# Fitting a minibinder to a tetrahydrofolate dehydrogenase/cyclohydrolase domain

A proline near the start of a helix, just past a glycine-rich loop, marks the binding site on this target, a eukaryotic tetrahydrofolate dehydrogenase/cyclohydrolase NAD(P)-binding domain-containing protein. Every structure and binding outcome here is a computed prediction, not an assay result.

Target sequence: MDGEKILSVVSLDKDVDGFHPLNIGNLAMRGREPLFVPCTPKGCIELLLRSNVEIMGKNAVVIGRSNIVGLPTSLLLQRHHATVTTVHAFSKNPDTVTREADIVVSAAGVANLVRGSWLKPGAVVIDVGTNPVEDPNSEHGYTLTGDVCYEEAVRVVSAITPVPGGVGPMTVAMLLSNTLDSAKKAYRFT

Starting binder, 64 residues: MRRGRRRFTDEEIERLARRYLRPRMRGYFPAPDEYIEWAIRRVLRVMDRETLQALARFIYERLQ

Structure prediction before any mutation:
């Protein structure tokens, strides 16, 4: 029995393509706690907190509404008391909506989608995109580019995560944190 | 307490951690394998030794 509970927790952690609906439901509901916070959204919040960015009361835009990143990131920002707007492929005037935000998290999966003109001066940008762009002169024939046009954004915003080197390593750190928490909970049941 | 606490080498830790992390990263973070491998190594290199040992032991026991 105890071994099955440990394997069940590890198996839940292995279900990386689909977030468990009960876990997401608990994340969305006030007064409920998820078993684990999804790793990439958790990493986005952690980057903000470690950079001393105040989230409470801020206007936040999340570009993308996937079950893996966009949706749970919006829920986490709301839990941190931000006013959250979801922008997606069917949004009209996504640039105007985004320009009102103090915090922008982009997870659209489209290279250079977010231009500098989309961004409020002094905003903070978390770029989740890891978009391969053909580059015959590079070691692997491509370079990784974010959703946000870094060259334009860096002239406008107060902070922006790089691609590569931003959200990716933080996601690994959150995965490890969840793994260690899972081990601690399994110990408590035995 | 006396028996059982295996210590893992740096190579064993990295191998165990990568086996555990790679498939999960692919599900959470759609990026080329080379980037995922780089990100994993970067994080492991900044973790303290005893945390790495605890991680490796947890993973090893699950793989047995």

The binder has three helices. Helix 1 lies against the target's Thr171, Leu175 and Thr179, helix 2 covers that proline, Pro169, and helix 3 meets Leu176, Thr179 and Ala183. All mutations are in the binder, and each design is compared with its parent, the best design so far.

## Helix 2 and the proline patch

What happens with Ala39Ser in helix 2 and Arg62Phe in helix 3?

Result: The pair is predicted to improve binding, and this design becomes the parent. Ala39 rests on the target's Pro169, while serine, still small enough for a close approach, also reaches Gly168. Arg62 only grazes the target's Ala186, and phenylalanine there makes no lasting contact. The serine's fit may help, but neither mutation is tested alone.

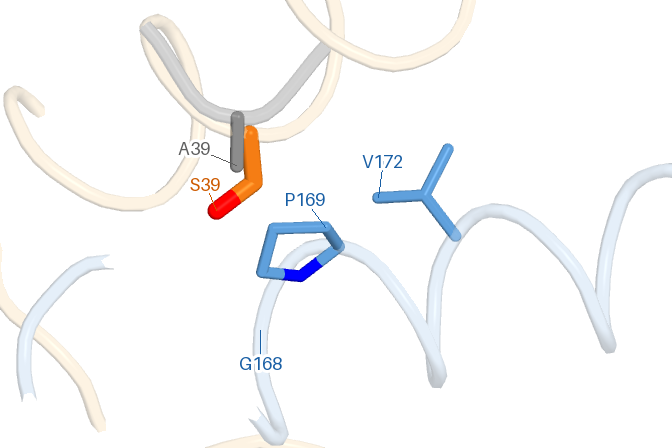
Ala39Ser beside Gly168, Pro169 and Val172, with the old side chain gray, the new one orange and target residues blue. In every panel, a dashed line is a polar contact in that particular model; some don't hold up in repeat predictions, and the text doesn't count them.

How do Ser39Asn and Ile40Met fare together in helix 2?

Result: They are predicted to impair binding. Asparagine keeps serine's contacts with the target's Gly168 and Pro169, but flexible methionine only brushes Val172, where branched isoleucine sits firmly. The binder's Pro30 and Ala31 also lose hold of the target's Thr130. Looser packing may be the cost, and the parent stays.

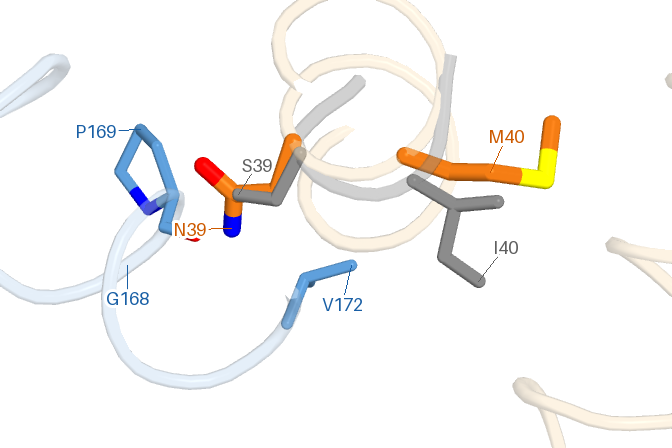
Ser39Asn and Ile40Met near the target's Gly168, Pro169 and Val172.

## Helix 3 and the rest of the binding face

What does Ala54Ile do in helix 3?

Result: This single mutation is predicted to improve binding and is carried forward. Alanine has no steady contact, whereas isoleucine reaches the target's Leu180, a natural partner for a hydrocarbon side chain. The binder's Leu55 and Phe58 also gain contacts with the target's Thr179 and Ser182, respectively, and Glu61 forms a hydrogen bond to Tyr187. The added bulk appears to seat the whole helix better.

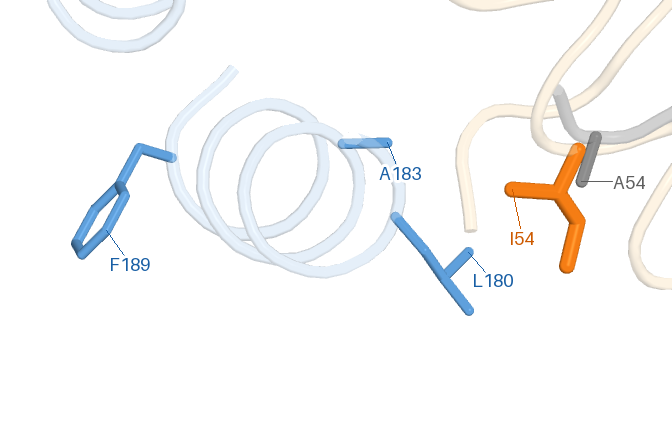
Ala54Ile with the target's Leu180, Ala183 and Phe189.

What comes of Ala31Leu, in the loop before helix 2, with Trp38His in that helix?

Result: Binding is predicted to be impaired, so neither is kept. Leucine touches the target's Thr130 just as alanine does. Tryptophan's broad ring covers the target's Gly165 and Pro169, but the smaller, more polar histidine finds no stable partner. The binder's Phe29 also leaves the target's Val167 and Gly168. Uncovering this patch is the likely cause, though the two mutations are not separated.

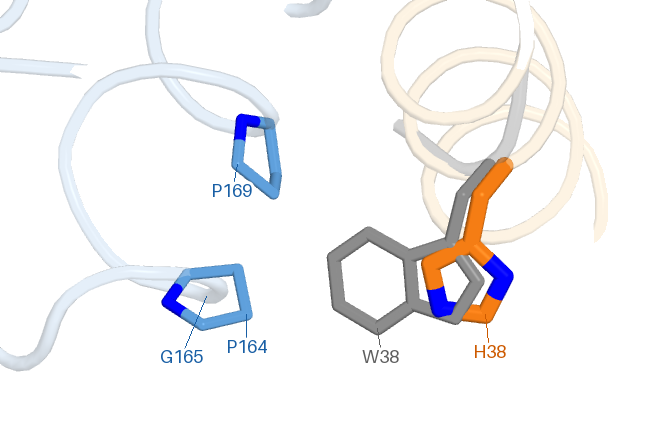
Trp38His beside the target's Pro164, Gly165 and Pro169.

What about Gly27Arg in helix 1 with Phe58Tyr in helix 3?

Result: A predicted improvement in binding makes this the new parent. Arginine, like glycine, only skims the target's Ile68. Tyrosine preserves phenylalanine's contacts with the target's Thr179, Ser182, Ala183 and Tyr187, adds Ala186, and forms a hydrogen bond to Ser182. A ring with a polar tip plausibly suits this mixed surface, but the credit belongs to the pair.

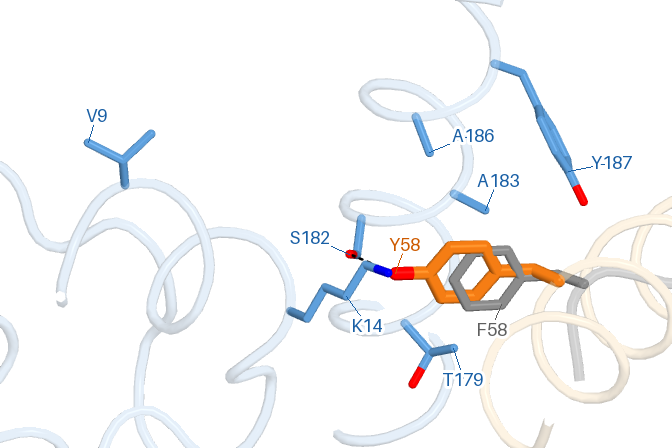
Phe58Tyr among the target's Thr179, Ser182, Ala183, Ala186 and Tyr187.

## Helices 1 and 2 against the target's loops

What follows from Phe8Leu, near the binder's N-terminus, with Tyr35Glu in helix 2?

Result: The combination is predicted to impair binding and is set aside. Position 8 has no steady target contact with either side chain. Tyr35 lies against the target's Thr130, Leu144, Pro164 and Gly168, with hydrogen bonds to the backbone of Gly165 and Gly168. Glutamate retains only Leu144 and Pro164. This design alone cannot show which mutation is responsible.

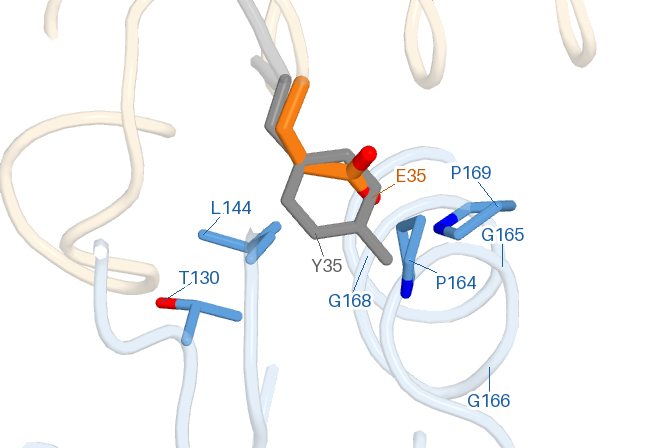
Tyr35Glu near the target's Thr130, Leu144, Pro164, Gly165 and Gly168.

How does helix 2 respond to Ser39Lys and Ile40Val?

Result: These mutations are predicted to impair binding severely, and the parent stands. Lysine gives up serine's place on the target's Gly168 and Pro169 and just grazes Val172, while the shorter valine loses isoleucine's contact with Val172. The binder's Trp38 also comes off the target's Pro169. A long, charged side chain probably fits this close approach poorly, though valine may share the blame.

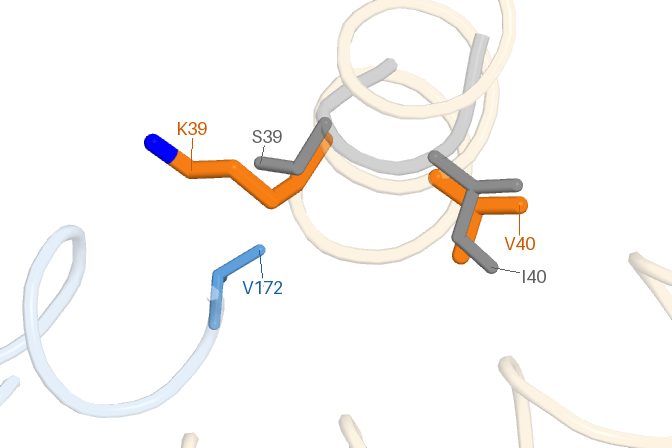
Ser39Lys and Ile40Val near the target's Val172, with the old binder laid onto the new pose.

What if Tyr28Arg in helix 1 accompanies Tyr35Glu?

Result: Predicted binding is about unchanged, so the parent is retained. Tyr28 touches the target's Asp17, Phe19 and Ile68, with a hydrogen bond to Asp17. Arginine trades these for a salt bridge to Asp15 and contact with Cys39, keeping a backbone hydrogen bond to Thr40. Glu35 holds only the target's Pro164. The new charge pairing may offset some lost packing.

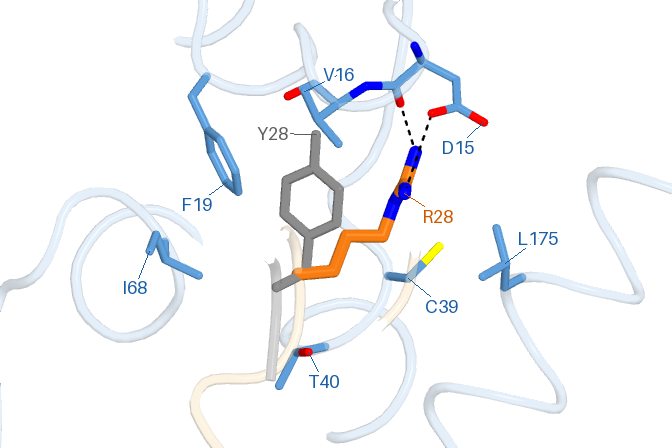
Tyr28Arg with the target's Asp15, Phe19, Cys39, Thr40 and Ile68.

What does Tyr35Glu do alone?

Result: It leaves predicted binding much the same and is not adopted. Glutamate again keeps the target's Leu144 and Pro164 while losing Thr130, Gly168 and the backbone hydrogen bonds. Those lost contacts apparently bring little net benefit in this parent. The earlier setback therefore seems to involve Phe8Leu, alone or in combination.

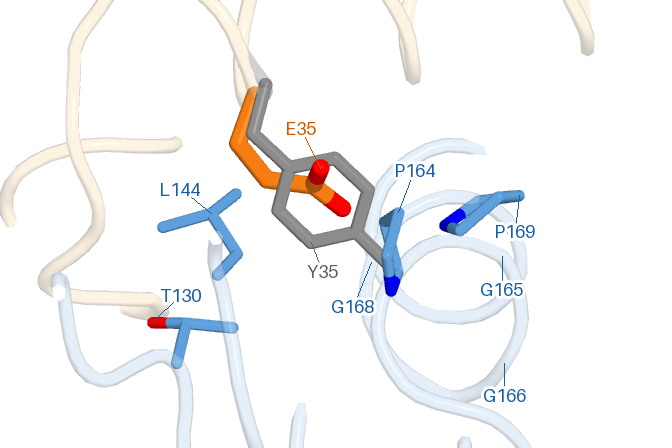
Tyr35Glu beside the target's Thr130, Leu144, Pro164, Gly165 and Gly168.

And Tyr35Phe with Arg42Asn, both in helix 2?

Result: Binding is predicted to improve, and both mutations pass into the parent. Phenylalanine keeps the ring against the target's Thr130, Leu144, Pro164 and Gly168 without tyrosine's hydrogen bonds. Asn42 gives up arginine's contact with the target's Pro169. Helix 1 also adjusts: Met25 gains the target's Gly168, Arg27 gains Asp17 and Phe19, and Tyr28 leaves Asp17. This repacking may explain the gain, which cannot be assigned to either mutation.

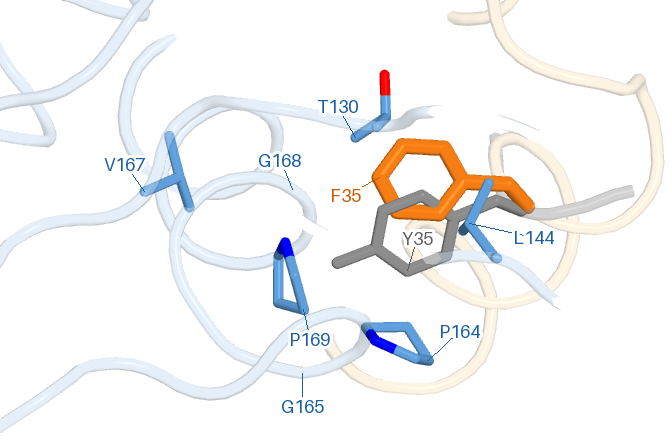
Tyr35Phe among the target's Thr130, Leu144, Pro164, Gly165 and Gly168.

## The edge of helix 3

What is the effect of Met1Ser at the N-terminus with Arg57Trp in helix 3?

Result: The prediction is a large impairment of binding, and both are dropped. Ser1 brushes the target's Tyr187, where methionine has no steady contact. Tryptophan keeps arginine's contact with Tyr187 and adds Ala186. Farther away, the binder's Met25 loses the target's Gly168 and Leu175, and Arg27 loses Asp17. The local contacts do not explain so large a decline, though helix 1 may be less well seated.

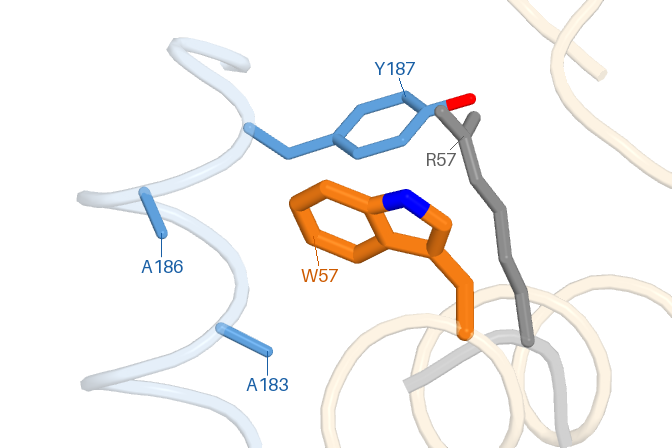
Arg57Trp near the target's Ala183, Ala186 and Tyr187.

## Binder positions 28 and 35

How does Phe35Glu fare in the current parent?

Result: It is predicted to impair binding and is not kept. Glutamate holds the target's Leu144 and Pro164 but loses the ring's contacts with Thr130 and Gly168. The binder's Met25 and Arg27 also lose the target's Gly168 and Asp17, respectively. Since glutamate roughly matches tyrosine in the earlier parent, the cost may lie in undoing the arrangement reached with Phe35 and Asn42.

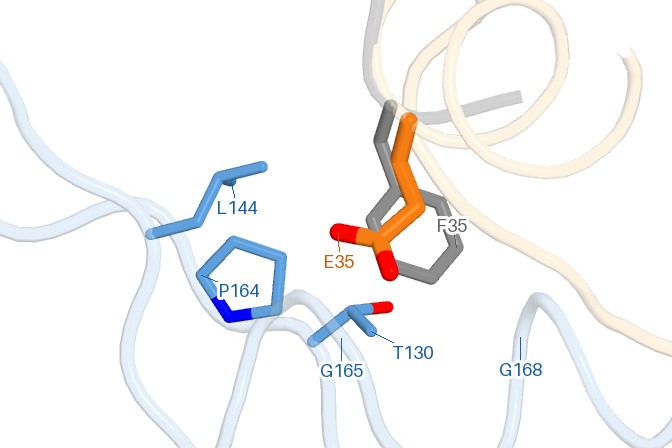
Phe35Glu with the target's Thr130, Leu144, Pro164, Gly165 and Gly168.

What happens when Arg2Leu, near the N-terminus, joins Tyr28Arg?

Result: Together they are predicted to impair binding greatly, leaving the parent in place. Arg2 has no steady target contact. Tyr28 now nestles among the target's Phe19, Pro38, Cys39, Thr40, Ile68 and Thr171, with a hydrogen bond to the Cys39 backbone. The mutated binder cannot be placed reliably, so its contacts are unknown.

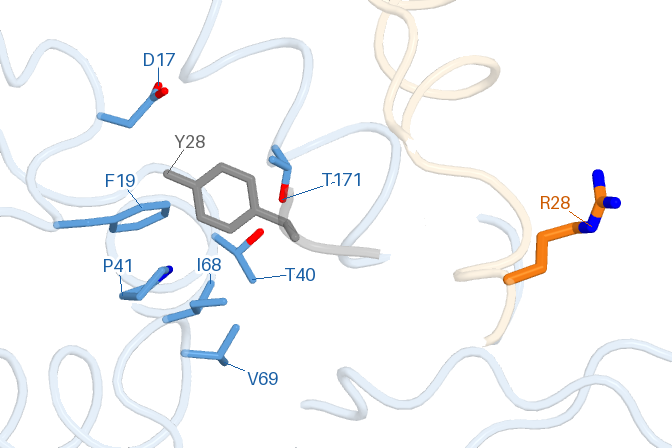
Tyr28Arg near the target's Asp17, Phe19, Thr40, Ile68 and Thr171, with the variant laid onto the parent's pose.

What does Tyr28Arg do by itself?

Result: Predicted binding is again greatly impaired, and the mutation is discarded. The binder's position remains uncertain, so Arg2Leu is not needed for that effect. In this parent, a flexible, charged side chain seems a poor substitute for the ring against the target's Phe19, Pro38 and Ile68.

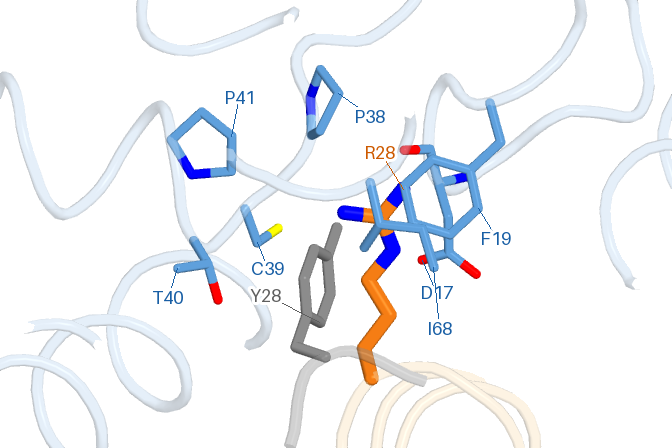
Tyr28Arg near the target's Phe19, Pro38, Cys39, Thr40 and Ile68, with the variant superposed on the parent's pose.

What about Tyr28Arg together with Phe35Glu?

Result: The pair is predicted to impair binding, though less than Tyr28Arg alone, and the parent stays. Arg28 touches the target's Cys39 and Leu175 and makes a backbone hydrogen bond to Thr40, losing most of tyrosine's partners. Glu35 keeps only the target's Thr130 and Pro164. The contacts do not explain why glutamate softens the loss. This parent also carries Arg28 and Glu35 less well than the earlier one does, so their effects appear to depend on context.

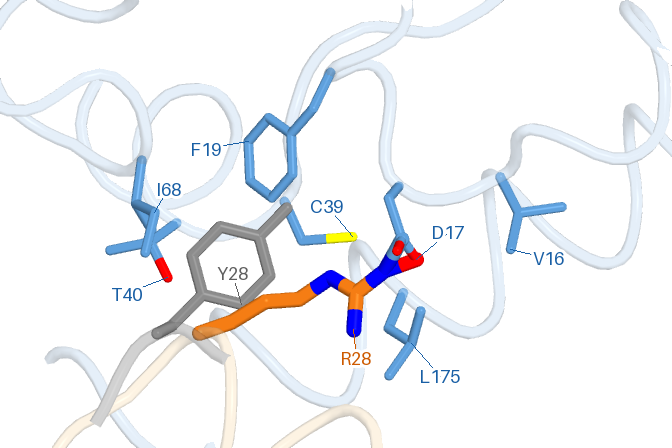
Tyr28Arg with the target's Phe19, Cys39, Thr40, Ile68 and Leu175.

## The whole interface

The best design carries Gly27Arg, Tyr35Phe, Ala39Ser, Arg42Asn, Ala54Ile, Phe58Tyr and Arg62Phe. It is predicted to bind far better than the starting binder, with a confidently modelled interface.

Its sequence: MRRGRRRFTDEEIERLARRYLRPRMRRYFPAPDEFIEWSIRNVLRVMDRETLQILARYIYEFLQ

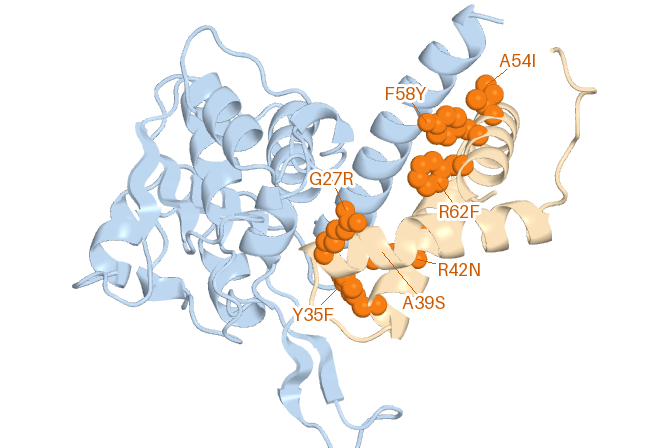
The whole complex, with the target pale blue, the binder pale orange and side chains that differ from the start as orange spheres.

The predictions favor largely nonpolar cover for the target's proline and glycine-rich loop, supplied by the binder's Phe29, Phe35 and Trp38, with a small side chain such as serine at position 39. Along the target's helix, they favor hydrophobic side chains: Leu21 and Met25 on Leu175, Val43 on Val172, and Ile54 and Leu55 on Leu180. Of the adopted mutations, only Ala54Ile is shown to help on its own.

Tyrosine suits the mixed surfaces, at binder position 28 beside the target's Phe19 and Cys39, and at 58 beside Ser182 and Tyr187. Polar contacts complete the modelled rim, pairing the binder's Arg27, Glu34 and Glu61 with the target's Asp17, Tyr142 and Tyr187, respectively.

In the best design, the predictions argue against replacing the rings at 28 and 35 with arginine and glutamate. On evidence from paired mutations only, they also discourage shrinking Trp38, enlarging Ser39, replacing Ile40 or putting tryptophan at 57.